Side-chain replacements in a minibinder against a halobacterial acyl-CoA thioesterase

The starting design is a 72-residue minibinder that sits against an acyl-CoA thioesterase from Halobacteria, pairing one of its strands with a strand of the target. All structures described here are computed, and every effect on binding is a prediction drawn from them, not a measurement.

Target sequence: MHLRSRGSAAVDPRREPASRDGRKRQSETGRPRRTGVTFETTITVRYRDLDPMGHVNNAVYATYLETARTAFFREEVGIDLASADAALATLDIQFRAPIEHTGEVDVRIDVADVGDTSLTFAYELHADGELVAEAETVMVAMGPDGPVPLPDRVRAVAERHAAE

Starting binder sequence: SIYKITLNLLGKEVTIELKSKEETASIRASLVDDKLTVTDSDGNEFVIDLKDSKEPESENDDEGNKITVEVQ

This is the structural model for those sequences.
């Protein structure tokens, strides 16, 4: 495939009717994937998230992180994290600015580290284009006798998302 | 400012509250071998042995910040 366009989309010939619906399910080996790319999801700030002074209660920030990583696993790995044998071992959070109204928070997740039994996510939370919080979590894959190696599928996805 | 988080660390429900004079803050919490380490914005480290504690733990640092940790 030729990627010759220099910032112009007007010459896209659409010679491949790749928009043909049946082709969306076909595996396309050889096509470059965007590896190291940030995962993004949007979370609704609900009225119940606000304290009486109109600020998002800091207690719900951990819930936003959990919601976002659950979305990562569902969308990128195809598993329901709530049913998985995984546990949170570390949370680091920096509160940069308050969220002062209902609306949306955009959460960006990067994979910061892929260990043998652990996976480290780095988060940015943005409201109205402003960075309101940063975070890191360390999740551990758990078996009946303690930590186990990451499942192969999780490791493969995480390594594609890993930042250098 | 009051910064409060509740999370489940390795099966332990932990609530951390930081009362800070600053407009921003950070909290790091890590649970290893039943020892909960909580680090505040100034890098002060508080270690709580969960096998021996049933009471909320709290400490003031030199800047007058107060951290309270409750484990259930």
């Amino acid at each position: 495939m030729h990627l010759r366009s220099r910032g112009s989309a007007a010459v896209d010939p659409r010679r491949e009717p790749a928009s043909r619906d049946g082709r969306k399910r076909q595996s396309e080996t050889g096509r470059p994937r965007r590896t190291g790319v940030t995962f993004e999801t949007t979370i609704t700030v609900r009225y119940r998230d606000l304290d009486p002074m109109g600020h998002v209660n800091n207690a719900v920030y951990a819930t936003y992180l959990e919601t976002a990583r659950t979305a990562f696993f569902r969308e990128e790995v195809g598993i329901d994290l709530a049913s998985a044998d995984a546990a949170l071992a570390t949370l680091d959070i920096q509160f940069r600015a308050p969220i002062e109204h209902t609306g949306e928070v955009d959460v960006r997740i990067d994979v910061a580290d892929v260990g043998d039994t652990s996976l480290t996510f780095a988060y940015e939370l943005h409201a109205d284009g402003e960075l309101v919080a940063e975070a890191e979590t360390v999740m551990v894959a758990m078996g009946p006798d303690g930590p186990v190696p990451l499942p192969d599928r999780v490791r493969a996805v995480a390594e594609r998302h890993a930042a250098e | 400012s009051i910064y409060k988080i509740t999370l489940n660390l390795l099966g332990k429900e932990v609530t951390i509250e930081l009362k800070s004079k600053e407009e921003t803050a950070s909290i790091r919490a890590s649970l290893v071998d039943d020892k909960l380490t909580v680090t505040d914005s100034d890098g002060n480290e508080f270690v709580i042995d969960l096998k021996d504690s049933k009471e909320p733990e709290s400490e003031n640092d030199d800047e007058g910040n107060k951290i309270t940790v409750e484990v259930q």

On the binder's third strand, A25, I27, A29 and L31 form backbone hydrogen bonds with target F95, I93, L91 and A89, respectively. Between them, binder S26 rests against target Q94, R28 forms a salt bridge with target D92, and S30 hydrogen-bonds to target T90. Just before this strand, binder T24 meets target R96.

The binder's first strand makes backbone hydrogen bonds from I2 and K4 to the target's helical N58 and A59, while its Y3, I5, L7 and L9 cover a hydrophobic patch formed by target F95, L91, L88 and A89. In the following loop, binder L10 bonds to the backbone of target L88 and touches A89.

1. Adding L10M to the binder should make binding tighter. Methionine keeps the backbone bond to target L88 and the contact with A89, and also lies against target A87, L88 and M142. Its longer, unbranched side chain probably follows this nonpolar surface more closely than leucine can. This becomes the working design.

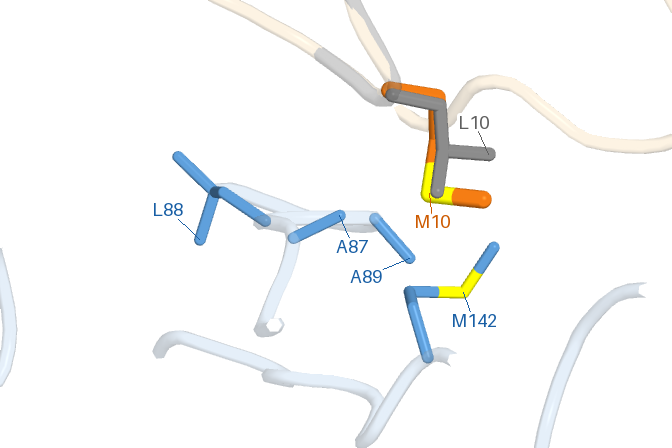
L10M beside target A87, L88, A89 and M142, with the old side chain gray, the new one orange and target residues blue. These views use one predicted model apiece and draw its polar contacts as dashes; the text counts only contacts that most of the models share.

2. Predicted affinity after K4E and A29V stands below that of the working design. Both positions keep their backbone bonds, to target A59 and L91 respectively, but binder T24 loses contact with target R96. That distant loss may reflect a small shift along the paired strand, though neither replacement can be singled out. The pair is set aside.

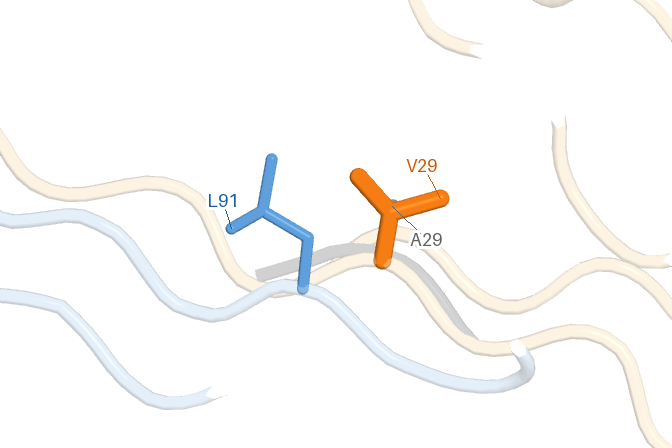
A29V on the binder, shown with target L91.

3. If the binder is given K4E alone, it will likely bind the target no differently. Glutamate makes the same backbone bond to target A59 as lysine, which may be why reversing the charge matters so little. K4E by itself therefore does not account for the preceding decline. The working design keeps K4.

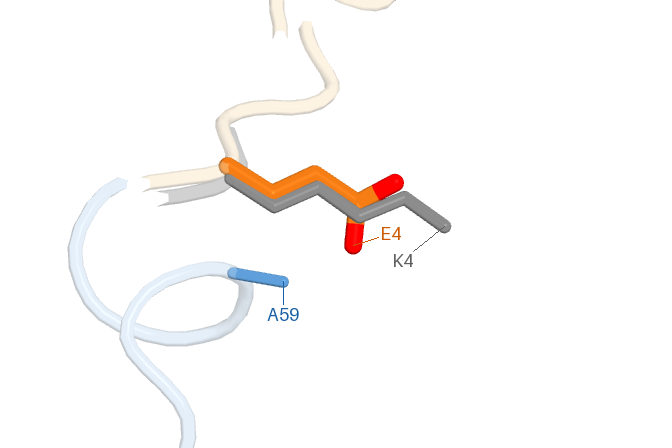
K4E on the binder, shown with target A59.

4. For L7V with S20T, the prediction is better binding. On the first strand, valine touches target L91 as leucine does, while position 20, on the second strand, has no lasting target contact as serine or threonine. Elsewhere, binder R28 gains a salt bridge to target E136. The local contacts do not explain the improvement, and the credit cannot be divided between the replacements. Both join L10M in the working design.

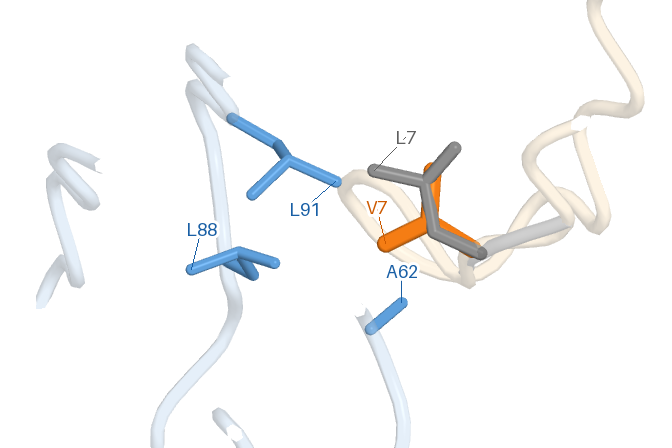
L7V among target A62, L88 and L91.

5. Adding A29V and D61K should leave binding unchanged. Valine retains the backbone bond to target L91 and adds nonpolar contact with that residue. Binder position 61, on the sixth strand, does not consistently engage the target with either charge. The added contact brings no evident benefit to this pair, and neither replacement is kept.

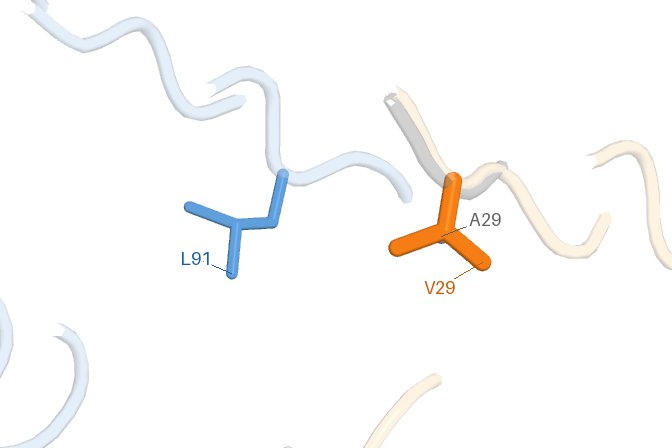
The A29V replacement next to target L91.

6. With I2K and A25L, modelled affinity falls below that of the working design. Lysine at position 2 loses the backbone hydrogen bond to target N58, whereas leucine at 25 preserves the bond to target F95. Binder I5 also parts from target I93, and binder L9 from target T90, both contacts present in the working design. The first strand seems to seat less well, but either replacement could be responsible. Both are discarded.

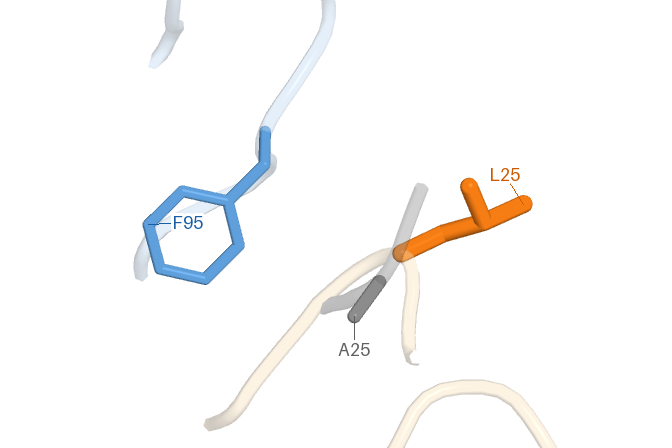
A25L on the binder, shown with target F95.

7. Given T6I, the binder will likely hold the target about as well as before. Threonine on the first strand only grazes target A62; isoleucine settles against target A59, as does binder K4. Extra nonpolar contact with this helix appears to count for little, and T6 stays.

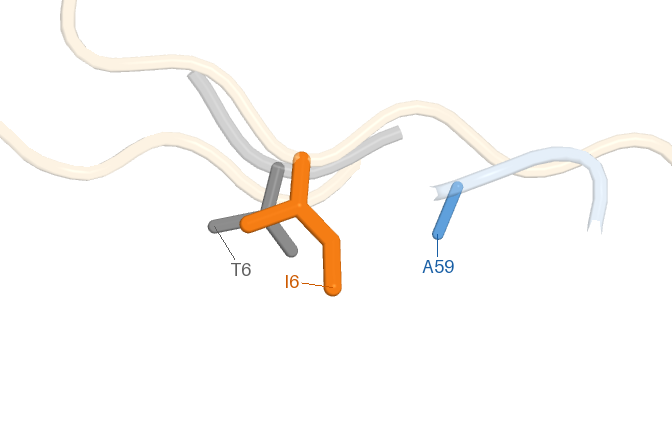
The T6I replacement next to target A59.

8. For I5N with M10F, the computed outcome is far worse binding. Binder I5 lies against target I93 and F95, whereas asparagine leaves them to touch target A62 and hydrogen-bond to its backbone. Phenylalanine at 10 retains target A87, A89 and M142 and reaches V140, but holds L88 only through the backbone. Binder L9 loses target T90, and binder R28 its bridge to target E136. A polar amide plausibly suits the hydrophobic patch poorly, and a rigid ring may fit less well than methionine, but these effects are not separated. Neither is carried forward.

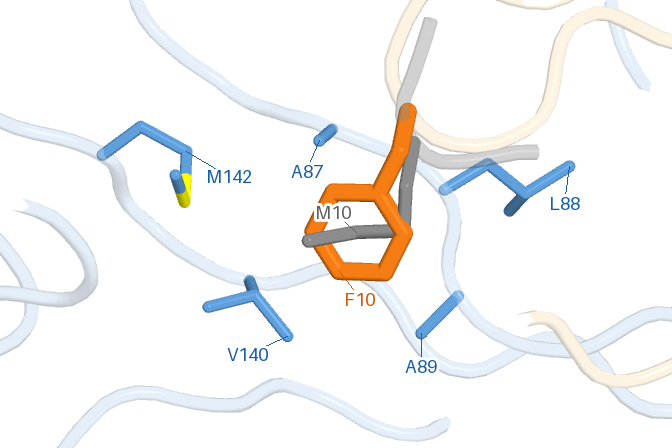
M10F among target A87, L88, A89, V140 and M142.

9. Introducing I2T and A29V should make no difference to binding. Threonine only brushes target N58, without the earlier backbone bond, and valine again leans on target L91. The bond to N58 thus looks dispensable here, so its loss is an unconvincing explanation for design 6 by itself. The working design is unchanged.

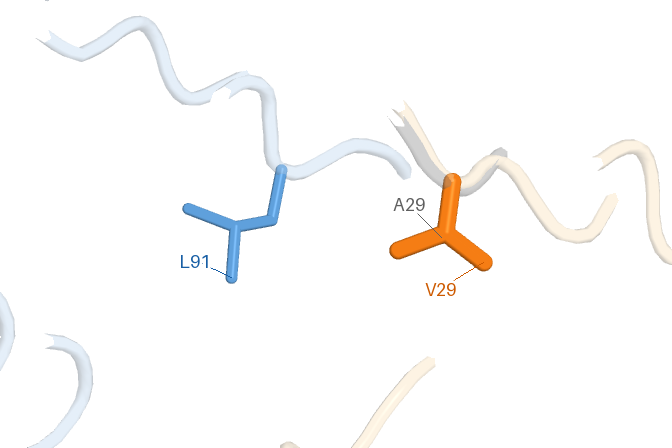
Binder replacement A29V and target L91.

10. Expected affinity after K4E and A29V, now made in the presence of V7 and T20, stands level with that of the working design. Each new residue keeps its backbone bond and fits more closely against its partner, target A59 or L91. The same pair is unfavorable in design 2, where binder T24 loses target R96, so its effect may depend on the surrounding sequence. It is not adopted.

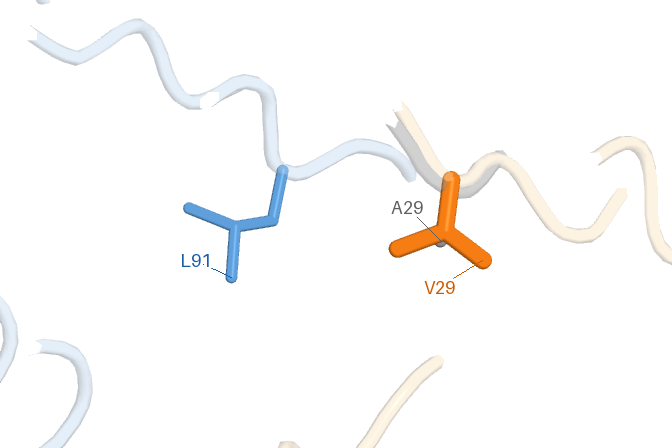
A close view of A29V with target L91.

11. If the binder receives K4E and I5V, it will likely bind no differently. Glutamate keeps the backbone bond to target A59 and rests against that residue. The shorter valine at 5 gives up target I93 but still reaches F95. A smaller hydrophobic side chain thus seems tolerable here, perhaps because F95 remains covered. K4 and I5 are retained.

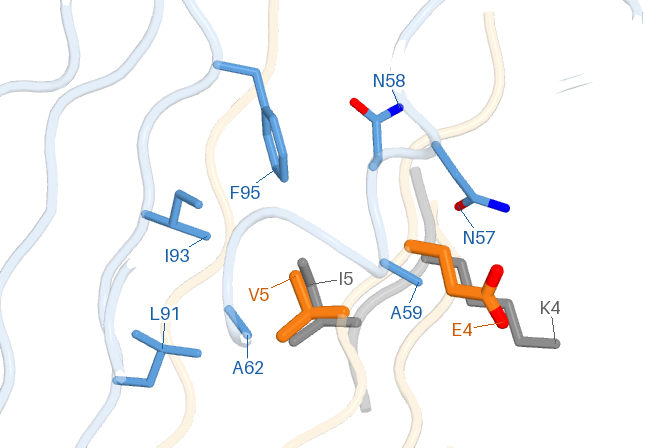
I5V and K4E with target N57, N58, A59, A62, L91, I93 and F95.

12. For S26A with R28K, the prediction is far worse binding. The binder cannot be placed reliably on the target, so its new contacts are unknown. In the working design, S26 meets target Q94, while R28 lies against target T90 and D92 and forms salt bridges with D92 and E136. Alanine removes a hydroxyl, and lysine keeps the charge but lacks arginine's broad hydrogen-bonding group. Either loss might matter on this polar surface, and both replacements are rejected.

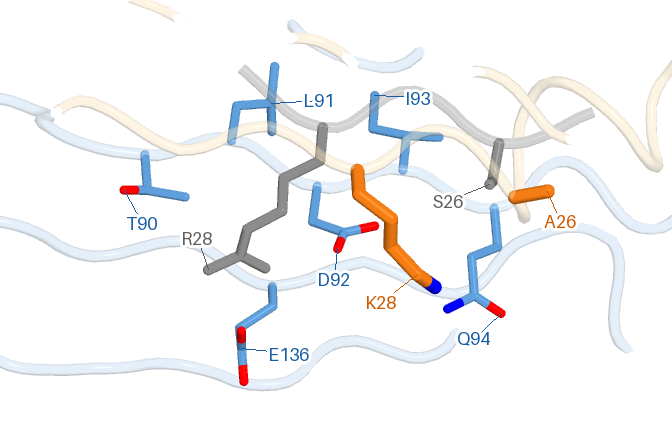
R28K and S26A laid onto the earlier design's pose, with target T90, L91, D92, I93, Q94 and E136.

13. Adding A25Y should make binding weaker. The backbone bond to target F95 survives, but the ring gains no contact, and binder I5 loses target I93. That loss is tolerated in design 11, so it is probably not the whole cause. Since it also accompanies leucine at 25 in design 6, a reasonable inference is that bulk here disturbs the neighboring packing. A25 stays.

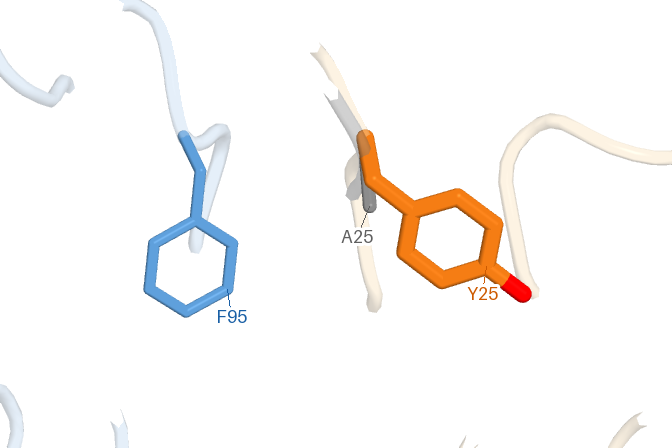
The A25Y replacement next to target F95.

14. Predicted affinity after T6A matches that of the working design. Threonine's glancing contact with target A62 gives way to similarly faint contacts with A59 and A62, and binder K4 settles against target A59. Together with T6I, this suggests that the side chain at 6 contributes little. The replacement is not kept.

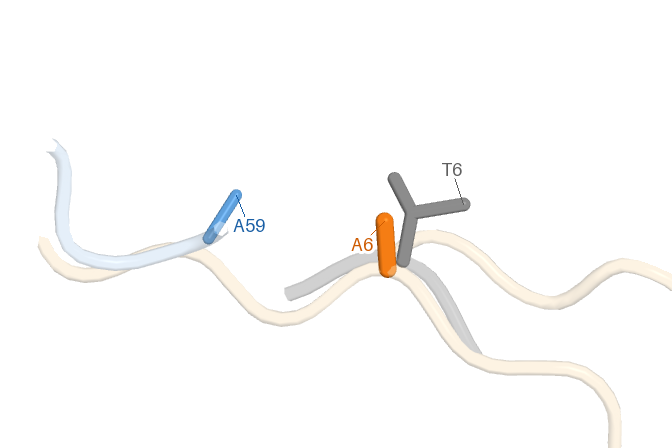
T6A on the binder, shown with target A59.

15. Given A29V alone, the binder will likely bind the target much as before. Valine keeps the backbone bond to target L91 and adds the nonpolar contact seen in several paired designs. In isolation, then, its extra methyl groups appear to be accommodated without net gain. The working design keeps alanine.

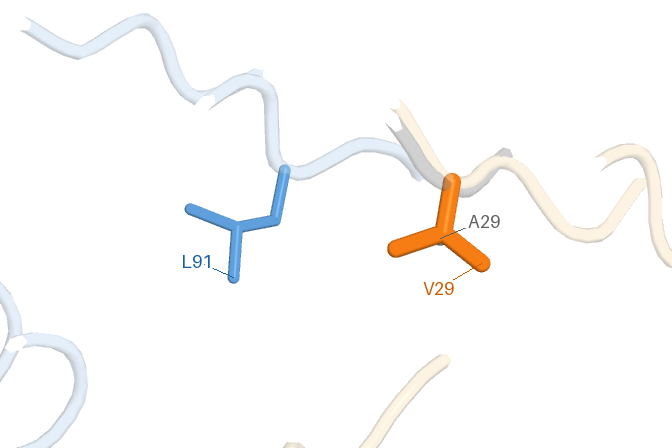
Target L91 beside the binder's A29V replacement.

16. For A29H with S30I, the modelled outcome is far worse binding. No dependable bound arrangement emerges, leaving only the old contacts to interpret. Isoleucine cannot offer the hydroxyl of binder S30, which hydrogen-bonds to target T90. Histidine puts a polar ring where the binder pairs with target L91, a place that accepts alanine or valine. Either could disrupt the strand pairing, and neither is retained.

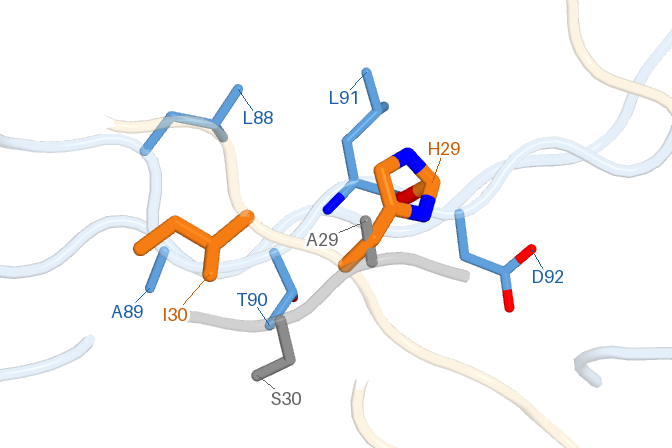
A29H and S30I with target L88, A89, T90, L91 and D92.

17. Adding A29V and E63D should leave binding about the same. Valine again touches target L91 and keeps its backbone bond, while binder loop position 63 has no persistent target contact with either acid. Binder R28 loses its bridge to target E136 at no evident cost, which cautions against crediting that bridge for the gain in design 4. The working design stays as it is.

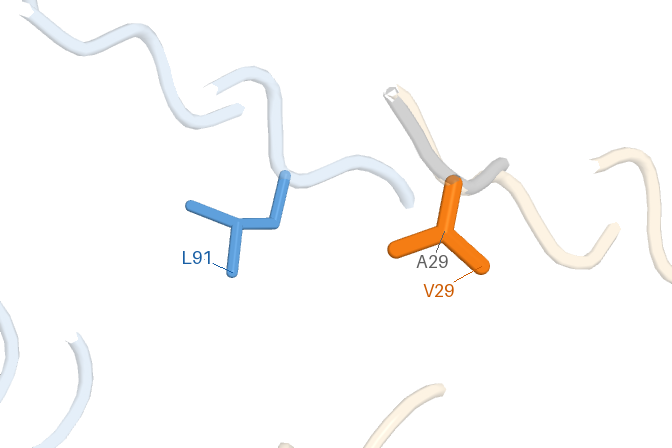
A29V shown alongside target L91.

The best design overall is design 4, which carries L7V, L10M and S20T. It is predicted to bind better than the starting design, and its interface is modelled with confidence.

Final binder sequence: SIYKITVNLMGKEVTIELKTKEETASIRASLVDDKLTVTDSDGNEFVIDLKDSKEPESENDDEGNKITVEVQ

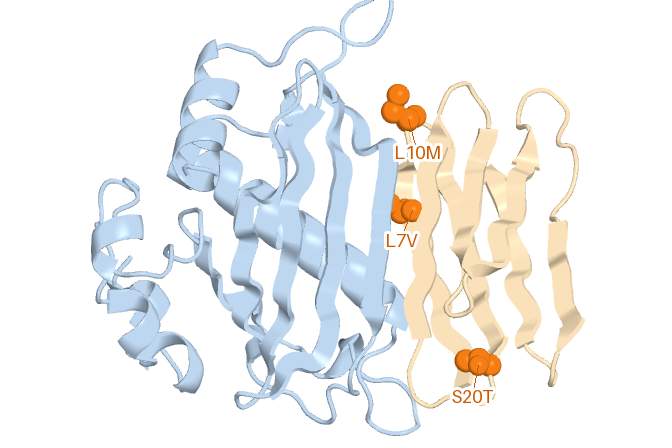
The whole final complex, with the target pale blue, the binder pale orange and side chains that differ from the start as orange spheres.

For this target, the predictions favor a binder strand whose positions 25, 27, 29 and 31 pair with the backbone from target F95 to A89. They favor alanine at 25 and alanine or valine at 29, with S26, R28 and S30 retained opposite the polar target residues Q94, D92 and T90. Over the hydrophobic patch, they prefer flexible methionine at binder position 10, accept isoleucine or valine at 5, and favor valine at 7 in combination with threonine at 20. Binder positions 4 and 6 appear permissive.

The predictions argue against bulk at binder position 25, and most strongly against I5N with M10F, S26A with R28K, and A29H with S30I, although the harmful member of each pair is unresolved. What they favor throughout is nonpolar side chains over the hydrophobic patch, polar ones along the polar face, and an uncrowded pairing of the strands.